# Substitutions at a nanobody interface with DsbH

Target, the disulfide bond reductase DsbH: MKKIVLIALFLIGAANLQAQELKWYTDVREAITVSNKEQKPMLMFFTGSDWCGWCIRLQNEVLKTAEFKKWATDNVVLVELDYPRSVPQTPELKSQNNELQQAFGIQGFPTIFFTSAETKDGRVNFKGLGKTGYVAGGPSAWLTVAEGIVHPKKM

Starting binder, a nanobody (VHH): ELQLVESGGGLVQAGGSLTVSCAASGFTIDTVSMHWSRQAPGKERELVATIYILGDTKYADTVKGRFTISRDNAKNTLYLQMNSLKPEDTAMYYCARTEYDFGGKKYWGQGTQVTVSG

Backbone model:
């Protein structure tokens, strides 16, 4: 009985930790729905997952850190917009990502674009908050920039 | 309902200047990228200038340094200032928005004619 209770507590604890993992959306319509429901802007990560060295550095130095996970949970809805060279994508995902690259004028990777969105009459309109890319100095330096974009001080 | 209405076209002498306008309704023009394109008789439509959501701009090489795209968010209006006009700039000028609708559909205005004589 005591061993079974300890195993159940560990499984509950593991499920809670898994429920606290960051959700990276790949479907931007789903992300917009969550963003509006939670009243949080989207963090749109334009990346080349299998070729972009600076994108991989940003992930390892910032996006995979505990500091980023805490900040992101409270502040944004995460969206991955990937442009792989060696991994196939569905036509729908490829079309979505290409349309968003054009819509935001993304000229290089990595780009992190902060936006909110509304849907009206089946069309999506974005409110751009700002953008950033790779920032040296780890999660603290990167999050200082991101915080300023998401929560700007009045001027 | 969404509308894009171009105006300000006309006849102008080579070397002159002209501003064309695009009044938008049904959306706010800083929520999408906005474009000017042109089509000369017998030619394919050419992208001329783009203004992106955060205000960055991009120009075709053929107009760079002569044309300026801008927007007035309070009037919900897009502009193209065209200076040092050449006969080669003669075309129907179209306003467009980049539409995110998962079908790749673009939305265009009806156009305004610019004719450069001389």
């Amino acid at each position: 009985m005591k061993k079974i209770v300890l195993i159940a507590l560990f499984l509950i604890g593991a499920a809670n930790l898994q429920a606290q993992e960051l959700k990276w959306y790949t479907d931007v319509r789903e992300a917009i729905t969550v963003s509006n429901k939670e009243q949080k802007p989207m963090l749109m990560f334009f990346t080349g997952s299998d070729w972009c060295g600076w994108c991989i550095r940003l992930q390892n130095e910032v996006l995979k850190t505990a500091e980023f996970k805490k900040w992101a949970t409270d502040n944004v809805v995460l969206v991955e917009l990937d442009y792989p060279r060696s991994v196939p994508q569905t036509p729908e995902l490829k079309s979505q990502n290409n349309e968003l690259q054009q819509a935001f004028g993304i000229q290089g990777f990595p780009t992190i674009f902060f936006t909110s969105a509304e849907t009206k009459d089946g069309r999506v309109n974005f409110k751009g908050l700002g953008k950033t890319g790779y920032v040296a100095g780890g999660p603290s330096a990167w999050l200082t920039v991101a915080e300023g974009i998401v929560h700007p001080k009045k001027m | 309902e969404l509308q894009l209405v171009e105006s300000g076209g006309g006849l102008v002498q080579a070397g002159g200047s002209l501003t064309v306008s695009c009044a938008a309704s049904g959306f706010t023009i800083d929520t999408v990228s906005m474009h000017w394109s042109r089509q000369a008789p017998g030619k394919e439509r050419e992208l001329v200038a783009t203004i992106y959501i955060l205000g960055d701009t991009k120009y075709a090489d053929t107009v760079k340094g002569r044309f300026t795209i801008s927007r007035d968010n309070a009037k919900n209006t897009l502009y193209l200032q065209m200076n040092s006009l050449k006969p080669e700039d003669t075309a129907m000028y179209y306003c467009a928005r980049t539409e995110y609708d998962f079908g790749g559909k673009k939305y265009w205005g009806q156009g305004t004619q610019v004719t450069v004589s001389g």

The site on DsbH has a helical side, including Val28, Arg29 and residues from Gln96 to Phe104, and a strand side, including Phe113 and Arg123 to Lys131. Numbering runs sequentially along each chain and follows no antibody scheme.

All structures and outcomes are computed rather than measured, with each substitution judged by how a predictive model rates the interface. Each mutant is made from, and compared with, the best design so far, called the parent.

## CDR1, CDR2 and the target strands

The first mutant changes aspartate 56 to leucine in CDR2, where the aspartate forms a salt bridge with target Lys131. The modelled interaction gets much weaker. The binder no longer docks in a reliable position, which suggests that the charge pair helps to locate CDR2 on the strands.

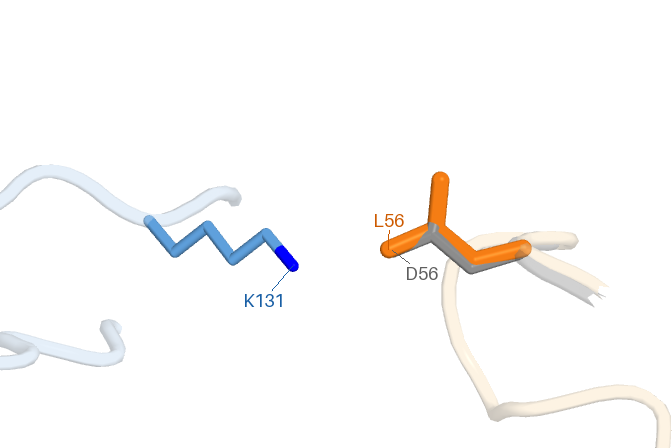
Aspartate 56 to leucine is overlaid on the parent's pose near target Lys131, with the old side chain gray, the new one orange and target residues blue. Dashes in these pictures mark polar contacts in a single prediction; a bond that most other predictions lack is treated as absent in the text.

In CDR1, threonine 31 to leucine replaces a residue that lies against target Asn125 and Phe126, hydrogen bonding to the former and pairing backbone to backbone with the latter. The predicted loss is large, and the binder's placement becomes uncertain. Threonine is compact and favors extended backbones, so it probably suits this strand pairing better.

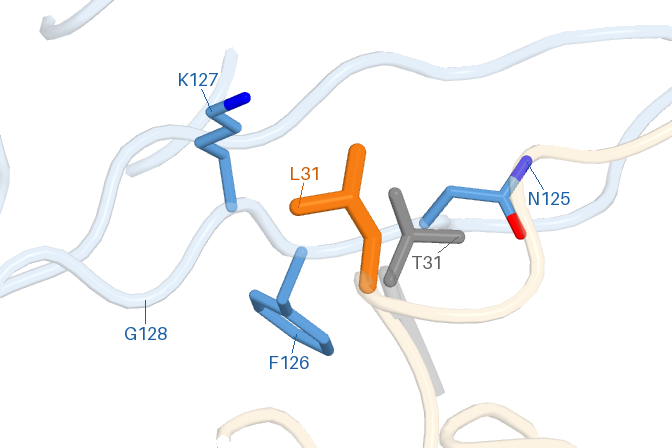
Threonine 31 to leucine is overlaid on the parent's pose beside target Asn125 to Gly128.

Binder Leu54 rests on target Phe113, Gly128, Gly130 and Lys131. Changing leucine 54 to glutamine is predicted to weaken binding. The glutamine still meets target Phe113 and hydrogen bonds to the backbone of Phe104, but gives up the other packing. A nonpolar side chain seems the better cover for the flat surface left by the glycines.

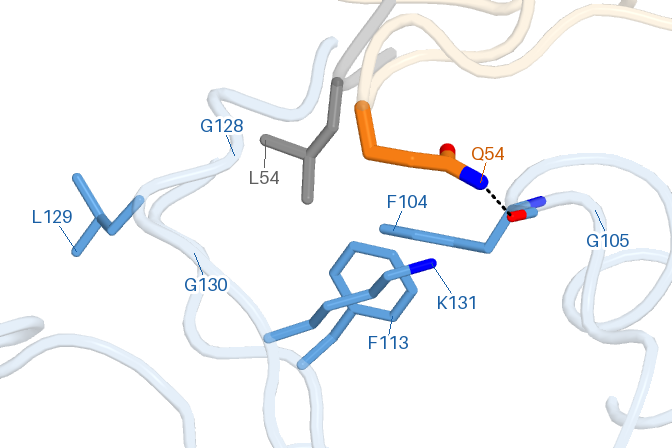
Leucine 54 to glutamine is shown with target Phe104, Phe113 and Gly128 to Lys131.

Serine 33 to tryptophan alters a CDR1 residue that hydrogen bonds to the backbone of target Ala103. Predicted binding falls sharply. No dependable docked arrangement emerges, probably because an indole ring cannot fit where serine approaches the helix so closely.

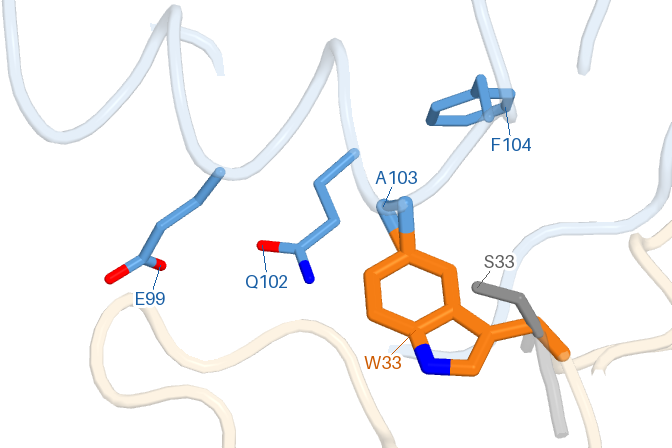
Serine 33 to tryptophan appears beside target Glu99, Gln102, Ala103 and Phe104.

The neighboring binder residue, Val32, only grazes target Val124, Asn125 and Phe126. With valine 32 to leucine, the modelled interaction gets weaker. Leucine packs against target Phe126, but binder Thr31 loses its hydrogen bond to target Asn125, so the longer side chain may nudge CDR1 out of place.

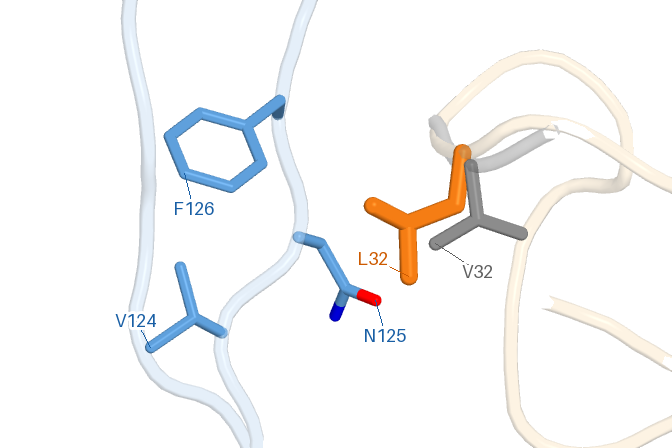
Valine 32 to leucine is drawn with target Val124, Asn125 and Phe126.

## CDR3 and its neighboring loops

One mutant combines threonine 31 to glutamine with arginine 97 to tryptophan. Both original residues hydrogen bond to target Asn125, and Arg97, in CDR3, also sits near the like charge of target Arg123. The pair brings a large predicted loss and leaves no trustworthy model of the complex. Disturbed bonding around Asn125 is a plausible cause, though neither substitution can be singled out.

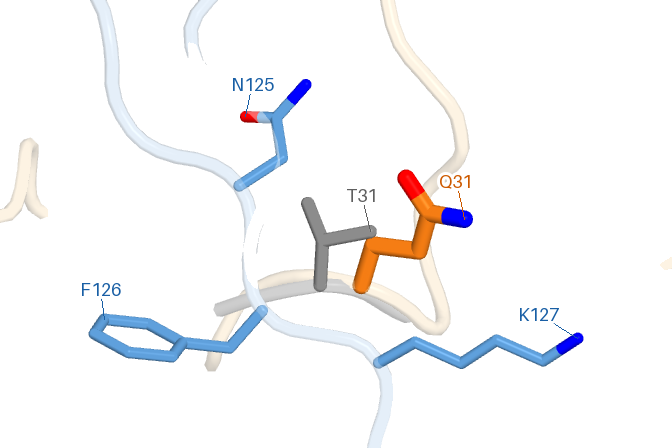
Threonine 31 to glutamine is shown near target Asn125, Phe126 and Lys127.

Another pairs tyrosine 52 to methionine with phenylalanine 102 to valine. The tyrosine leans on target Phe104 and Gly105, while the phenylalanine contacts target Val28, Arg29 and Gln96 and bonds through its backbone to Glu99. The modelled interaction gets far weaker, with no clear binding orientation. Lost aromatic packing may be responsible, but the share of each position is unknown.

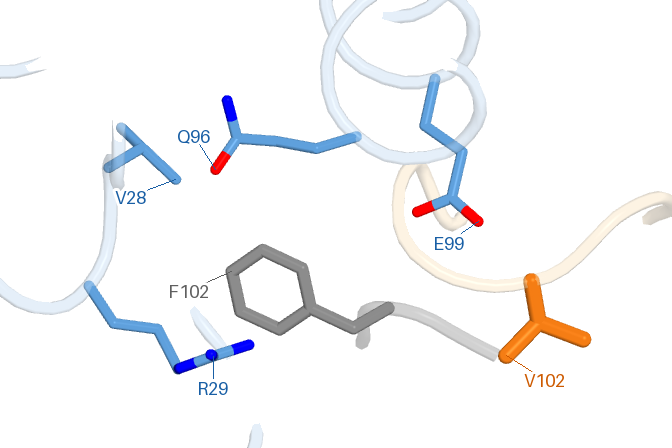
Phenylalanine 102 to valine is overlaid on the parent's pose with target Val28, Arg29, Gln96 and Glu99.

Glycine 103 to arginine changes a CDR3 residue that just brushes target Glu99. This is predicted to strengthen binding, and the mutant replaces the starting design as the parent. Binder Arg103 hydrogen bonds to target Glu99 through the backbone. No salt bridge appears, so the benefit may come from the shape of the loop.

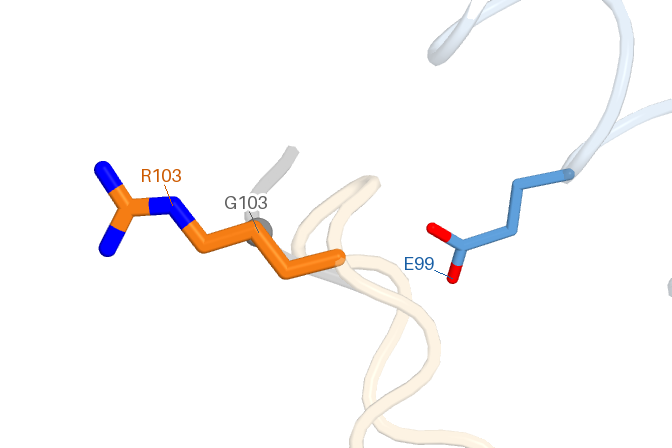
Glycine 103 to arginine is drawn beside target Glu99.

Threonine 31 to tyrosine comes together with tyrosine 100 to isoleucine. In the parent, Thr31 lies along target Asn125 and Phe126, and Tyr100 nestles among target Ala103, Phe104, Val124 and Phe126. A large predicted loss follows. Binder Tyr31 keeps the backbone pairing and also reaches target Glu118 and Lys127, whereas Ile100 retains only target Ala103 and Phe126. Binder Tyr52 also loses contact with Ala103. Reduced coverage of this hydrophobic patch is a likely contributor, although the substitutions are not tested separately.

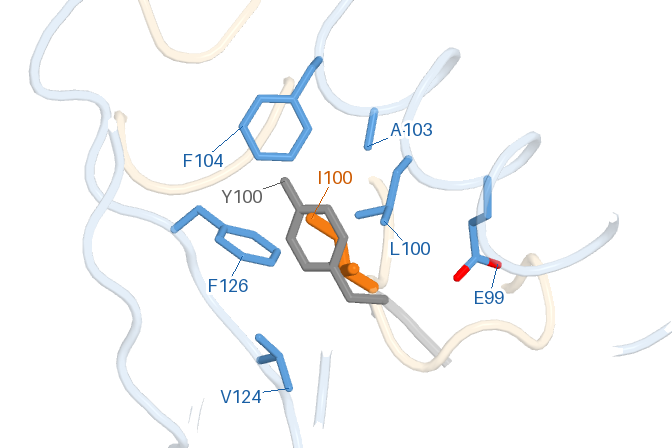
Tyrosine 100 to isoleucine is shown among target Ala103, Phe104, Val124 and Phe126.

Binder Asp101 sits close to another negative charge, target Glu99. Changing aspartate 101 to alanine makes the modelled interaction weaker. Alanine hardly reaches target Arg29 and Glu99, binder Phe102 loses its packing on target Gln96 and its backbone bond to Glu99, and binder Tyr52 parts from target Ala103. Any relief from charge repulsion seems outweighed by a more loosely seated loop.

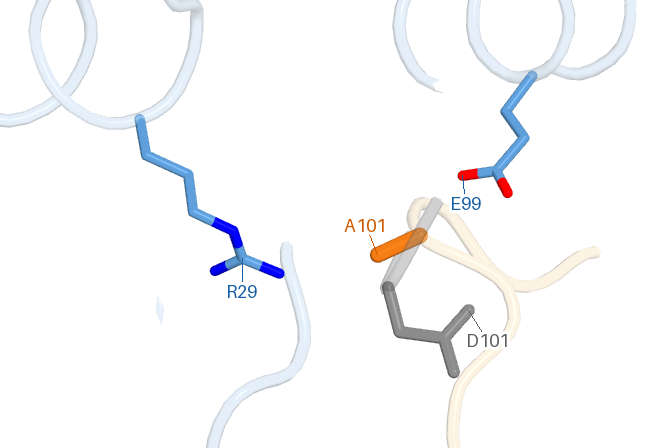
Aspartate 101 to alanine appears with target Arg29 and Glu99.

## CDR1 beside target Asn125 and Phe126

Valine 32 to glutamine replaces a residue that, in this parent, makes only glancing contact with target Asn125. The result is a predicted loss. Glutamine hydrogen bonds to the backbone of target Val124 and touches Phe126. Elsewhere, binder Tyr52 and Tyr100 leave target Ala103, with Tyr100 picking up target Leu100, and binder Phe102 stops packing against target Glu99. As with leucine, a longer side chain here appears to gain local contacts at its neighbors' expense.

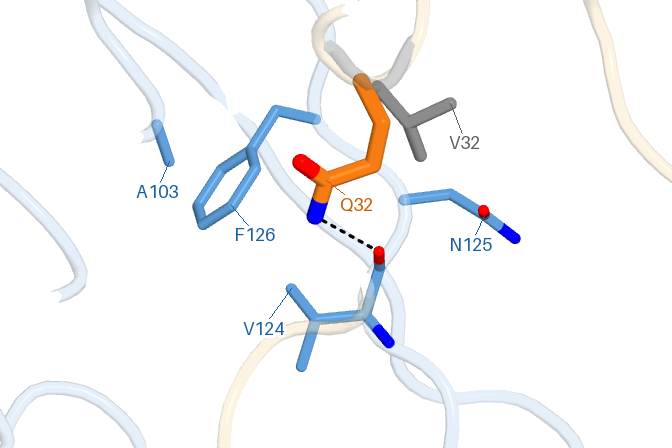
Valine 32 to glutamine is drawn with target Ala103, Val124, Asn125 and Phe126.

Threonine 31 to leucine is now made in the Arg103 parent, where the threonine still contacts target Asn125 and pairs with the backbone of Phe126. Predicted binding is again much weaker, and the docking is unresolved. This parent lacks the hydrogen bond from Thr31 to target Asn125, so threonine's shape may matter more than that bond.

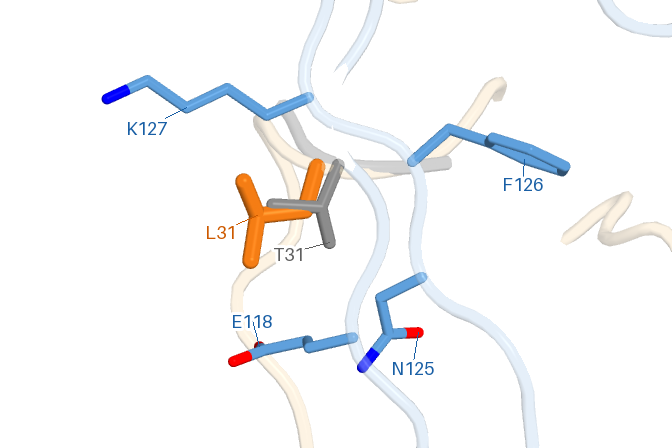
Threonine 31 to leucine is shown with target Glu118, Asn125, Phe126 and Lys127.

## The tip and base of CDR3

The next mutant carries threonine 28 to aspartate and phenylalanine 102 to serine. Binder Thr28 has no persistent target contact, while Phe102 touches target Val28, Arg29, Gln96, Glu99 and Leu100 and makes backbone hydrogen bonds to Ser95 and Glu99. The modelled interaction gets stronger, and both substitutions pass into the parent.

Binder Asp28 also has no regular partner, and Ser102 keeps only the backbone bond to target Glu99. Binder Asp101, however, gains a salt bridge with target Arg29, and Tyr100 trades target Ala103 for Leu100. Removing the ring may let CDR3 settle differently against the helices, but a contribution from Asp28 cannot be excluded.

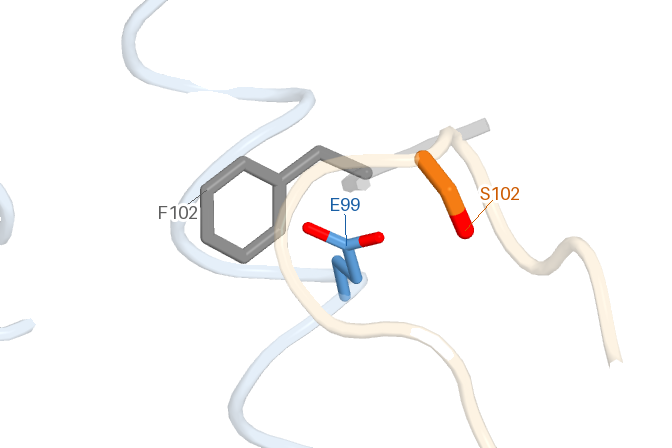
Phenylalanine 102 to serine is shown near target Glu99, with the earlier binder overlaid on the new pose.

Arginine 103 to lysine keeps the positive charge of a residue whose backbone bonds to target Glu99. It is predicted to weaken binding. Lysine holds no lasting contact with the target, although binder Ser33 bonds to the backbone of target Ala103 and binder Tyr100 reaches target Val28. Charge alone seems insufficient, and the missing bond to Glu99 may explain the result.

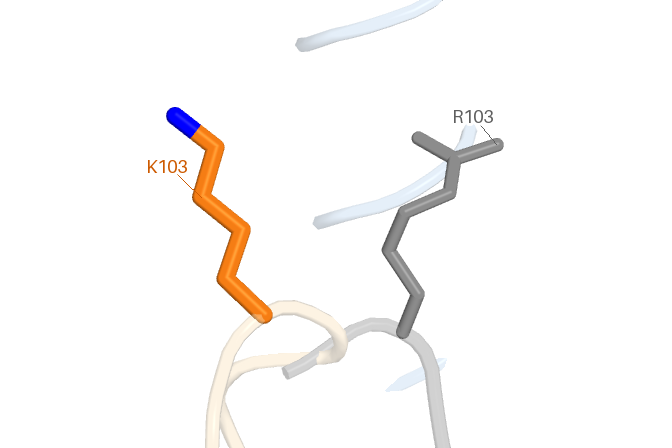
Arginine 103 to lysine is shown with the earlier binder overlaid on the new pose and no target residue near enough to draw.

At the base of CDR3, arginine 97 to lysine replaces a hydrogen bond partner of target Asn125. Here the predicted loss is large. Lysine lacks that bond and lies near the positive charge of target Arg123, while binder Ser33 again bonds to target Ala103. Arginine's longer reach and guanidinium group probably supply a bond that makes a positive charge tolerable here.

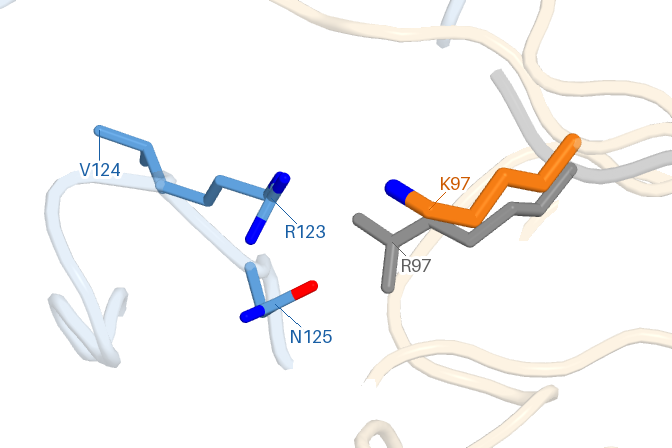
Arginine 97 to lysine appears beside target Arg123, Val124 and Asn125.

Arginine 103 to glycine removes the side chain from a residue with a backbone bond to target Glu99. Predicted binding is about the same, and the parent keeps arginine. Glycine now makes the same bond, which it does not in the starting design. Outcomes at this position therefore seem to follow the backbone bond, though the contacts do not explain why lysine loses it.

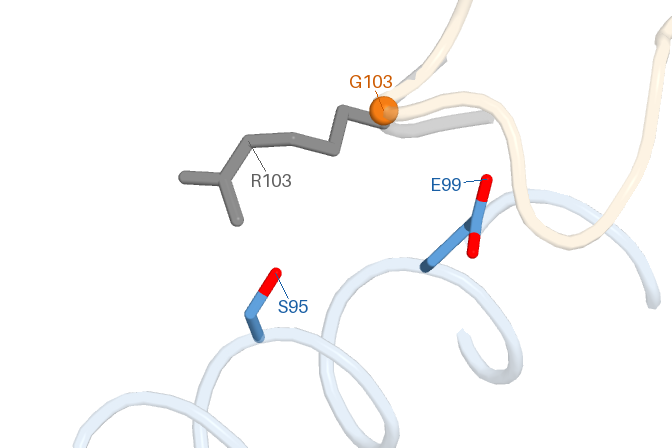
Arginine 103 to glycine is drawn with target Ser95 and Glu99.

Binder Asp101 now forms a salt bridge with target Arg29 and a backbone bond to target Glu99, whose like charge remains nearby. Changing aspartate 101 to leucine gives a predicted gain, and this mutant becomes the parent. Leucine packs against target Val28, Arg29 and Leu100, with backbone bonds to Arg29 and Glu99. Binder Ser33 regains its bond to target Ala103, and binder Tyr100 moves from target Leu100 to Ala103 and Phe104. Since alanine also removes the charge yet fares worse in an earlier parent, filling this largely nonpolar surface is the likelier explanation.

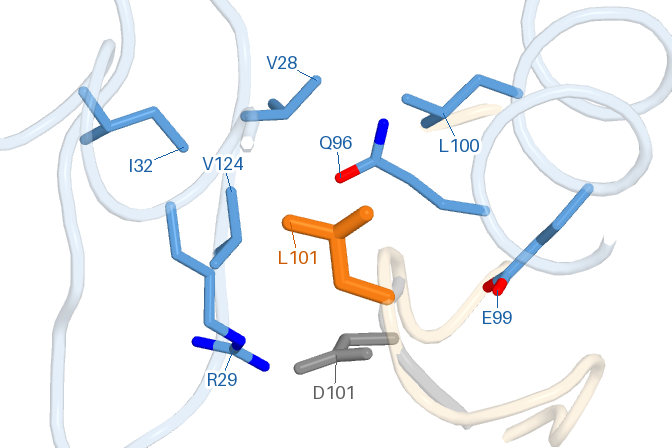
Aspartate 101 to leucine is shown among target Val28, Arg29, Ile32, Glu99 and Leu100.

With Leu101 in place, arginine 103 to glycine is repeated, the arginine still bonding through its backbone to target Glu99. The modelled interaction is essentially unchanged, and the parent stays. Glycine preserves the bond, again suggesting that the side chain is dispensable in this loop. Binder Asp30 loses a salt bridge with target Lys127 at no evident cost.

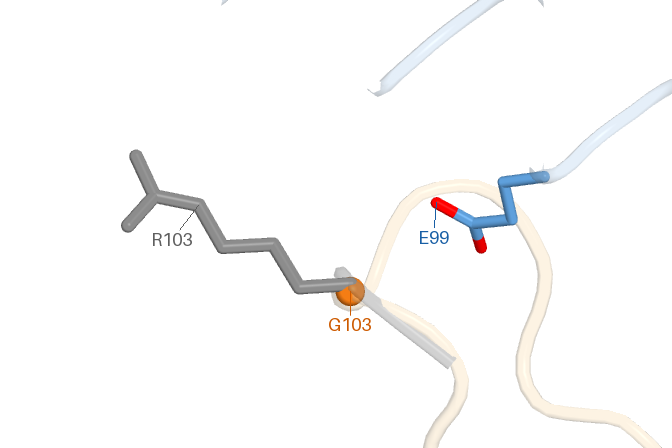
Arginine 103 to glycine appears beside target Glu99.

## The whole interface

The highest-ranked design of the series: ELQLVESGGGLVQAGGSLTVSCAASGFDIDTVSMHWSRQAPGKERELVATIYILGDTKYADTVKGRFTISRDNAKNTLYLQMNSLKPEDTAMYYCARTEYLSRGKKYWGQGTQVTVSG

It differs from the starting nanobody at Asp28, Leu101, Ser102 and Arg103, and its predicted binding is much stronger. The interface is modelled with confidence, though real binding is untested.

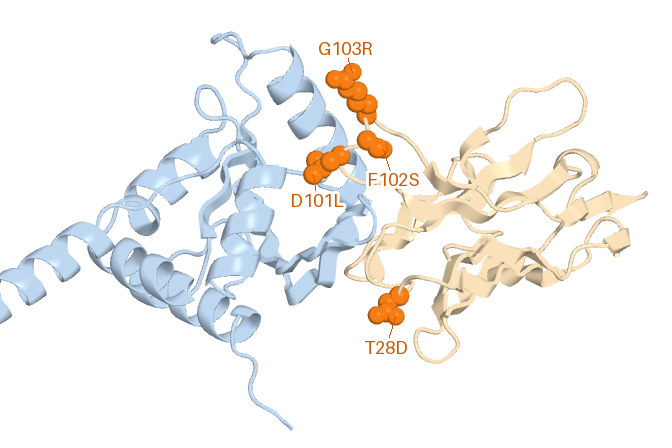
The whole complex is shown with DsbH pale blue, the nanobody pale orange and the side chains that differ from the start as orange spheres.

Along the DsbH strands, the predictions favor a compact threonine at binder position 31, paired with the backbone of target Phe126, and an arginine at binder position 97 that reaches target Asn125. In CDR2 they favor nonpolar Leu54 over target Phe113 and the nearby glycines, with acidic Asp56 facing target Lys131. Binder Ile53 adds packing and binder Glu99 forms a salt bridge with target Arg123, but neither is varied here.

Toward the helices, the predictions favor small Ser33 beside target Ala103 and hydrophobic Leu101 against target Val28, Arg29 and Leu100. The binder's aromatic Tyr52 and Tyr100 appear worth keeping around target Phe104, although that evidence comes from paired substitutions. Binder positions 102 and 103 seem mainly to present their backbones to target Glu99, with serine serving at 102 and either arginine or glycine at 103.

The predictions disfavor longer side chains at binder positions 31 to 33, glutamine at 54, loss of the acid at 56, alanine at 101, and lysine in place of arginine at 97 or 103.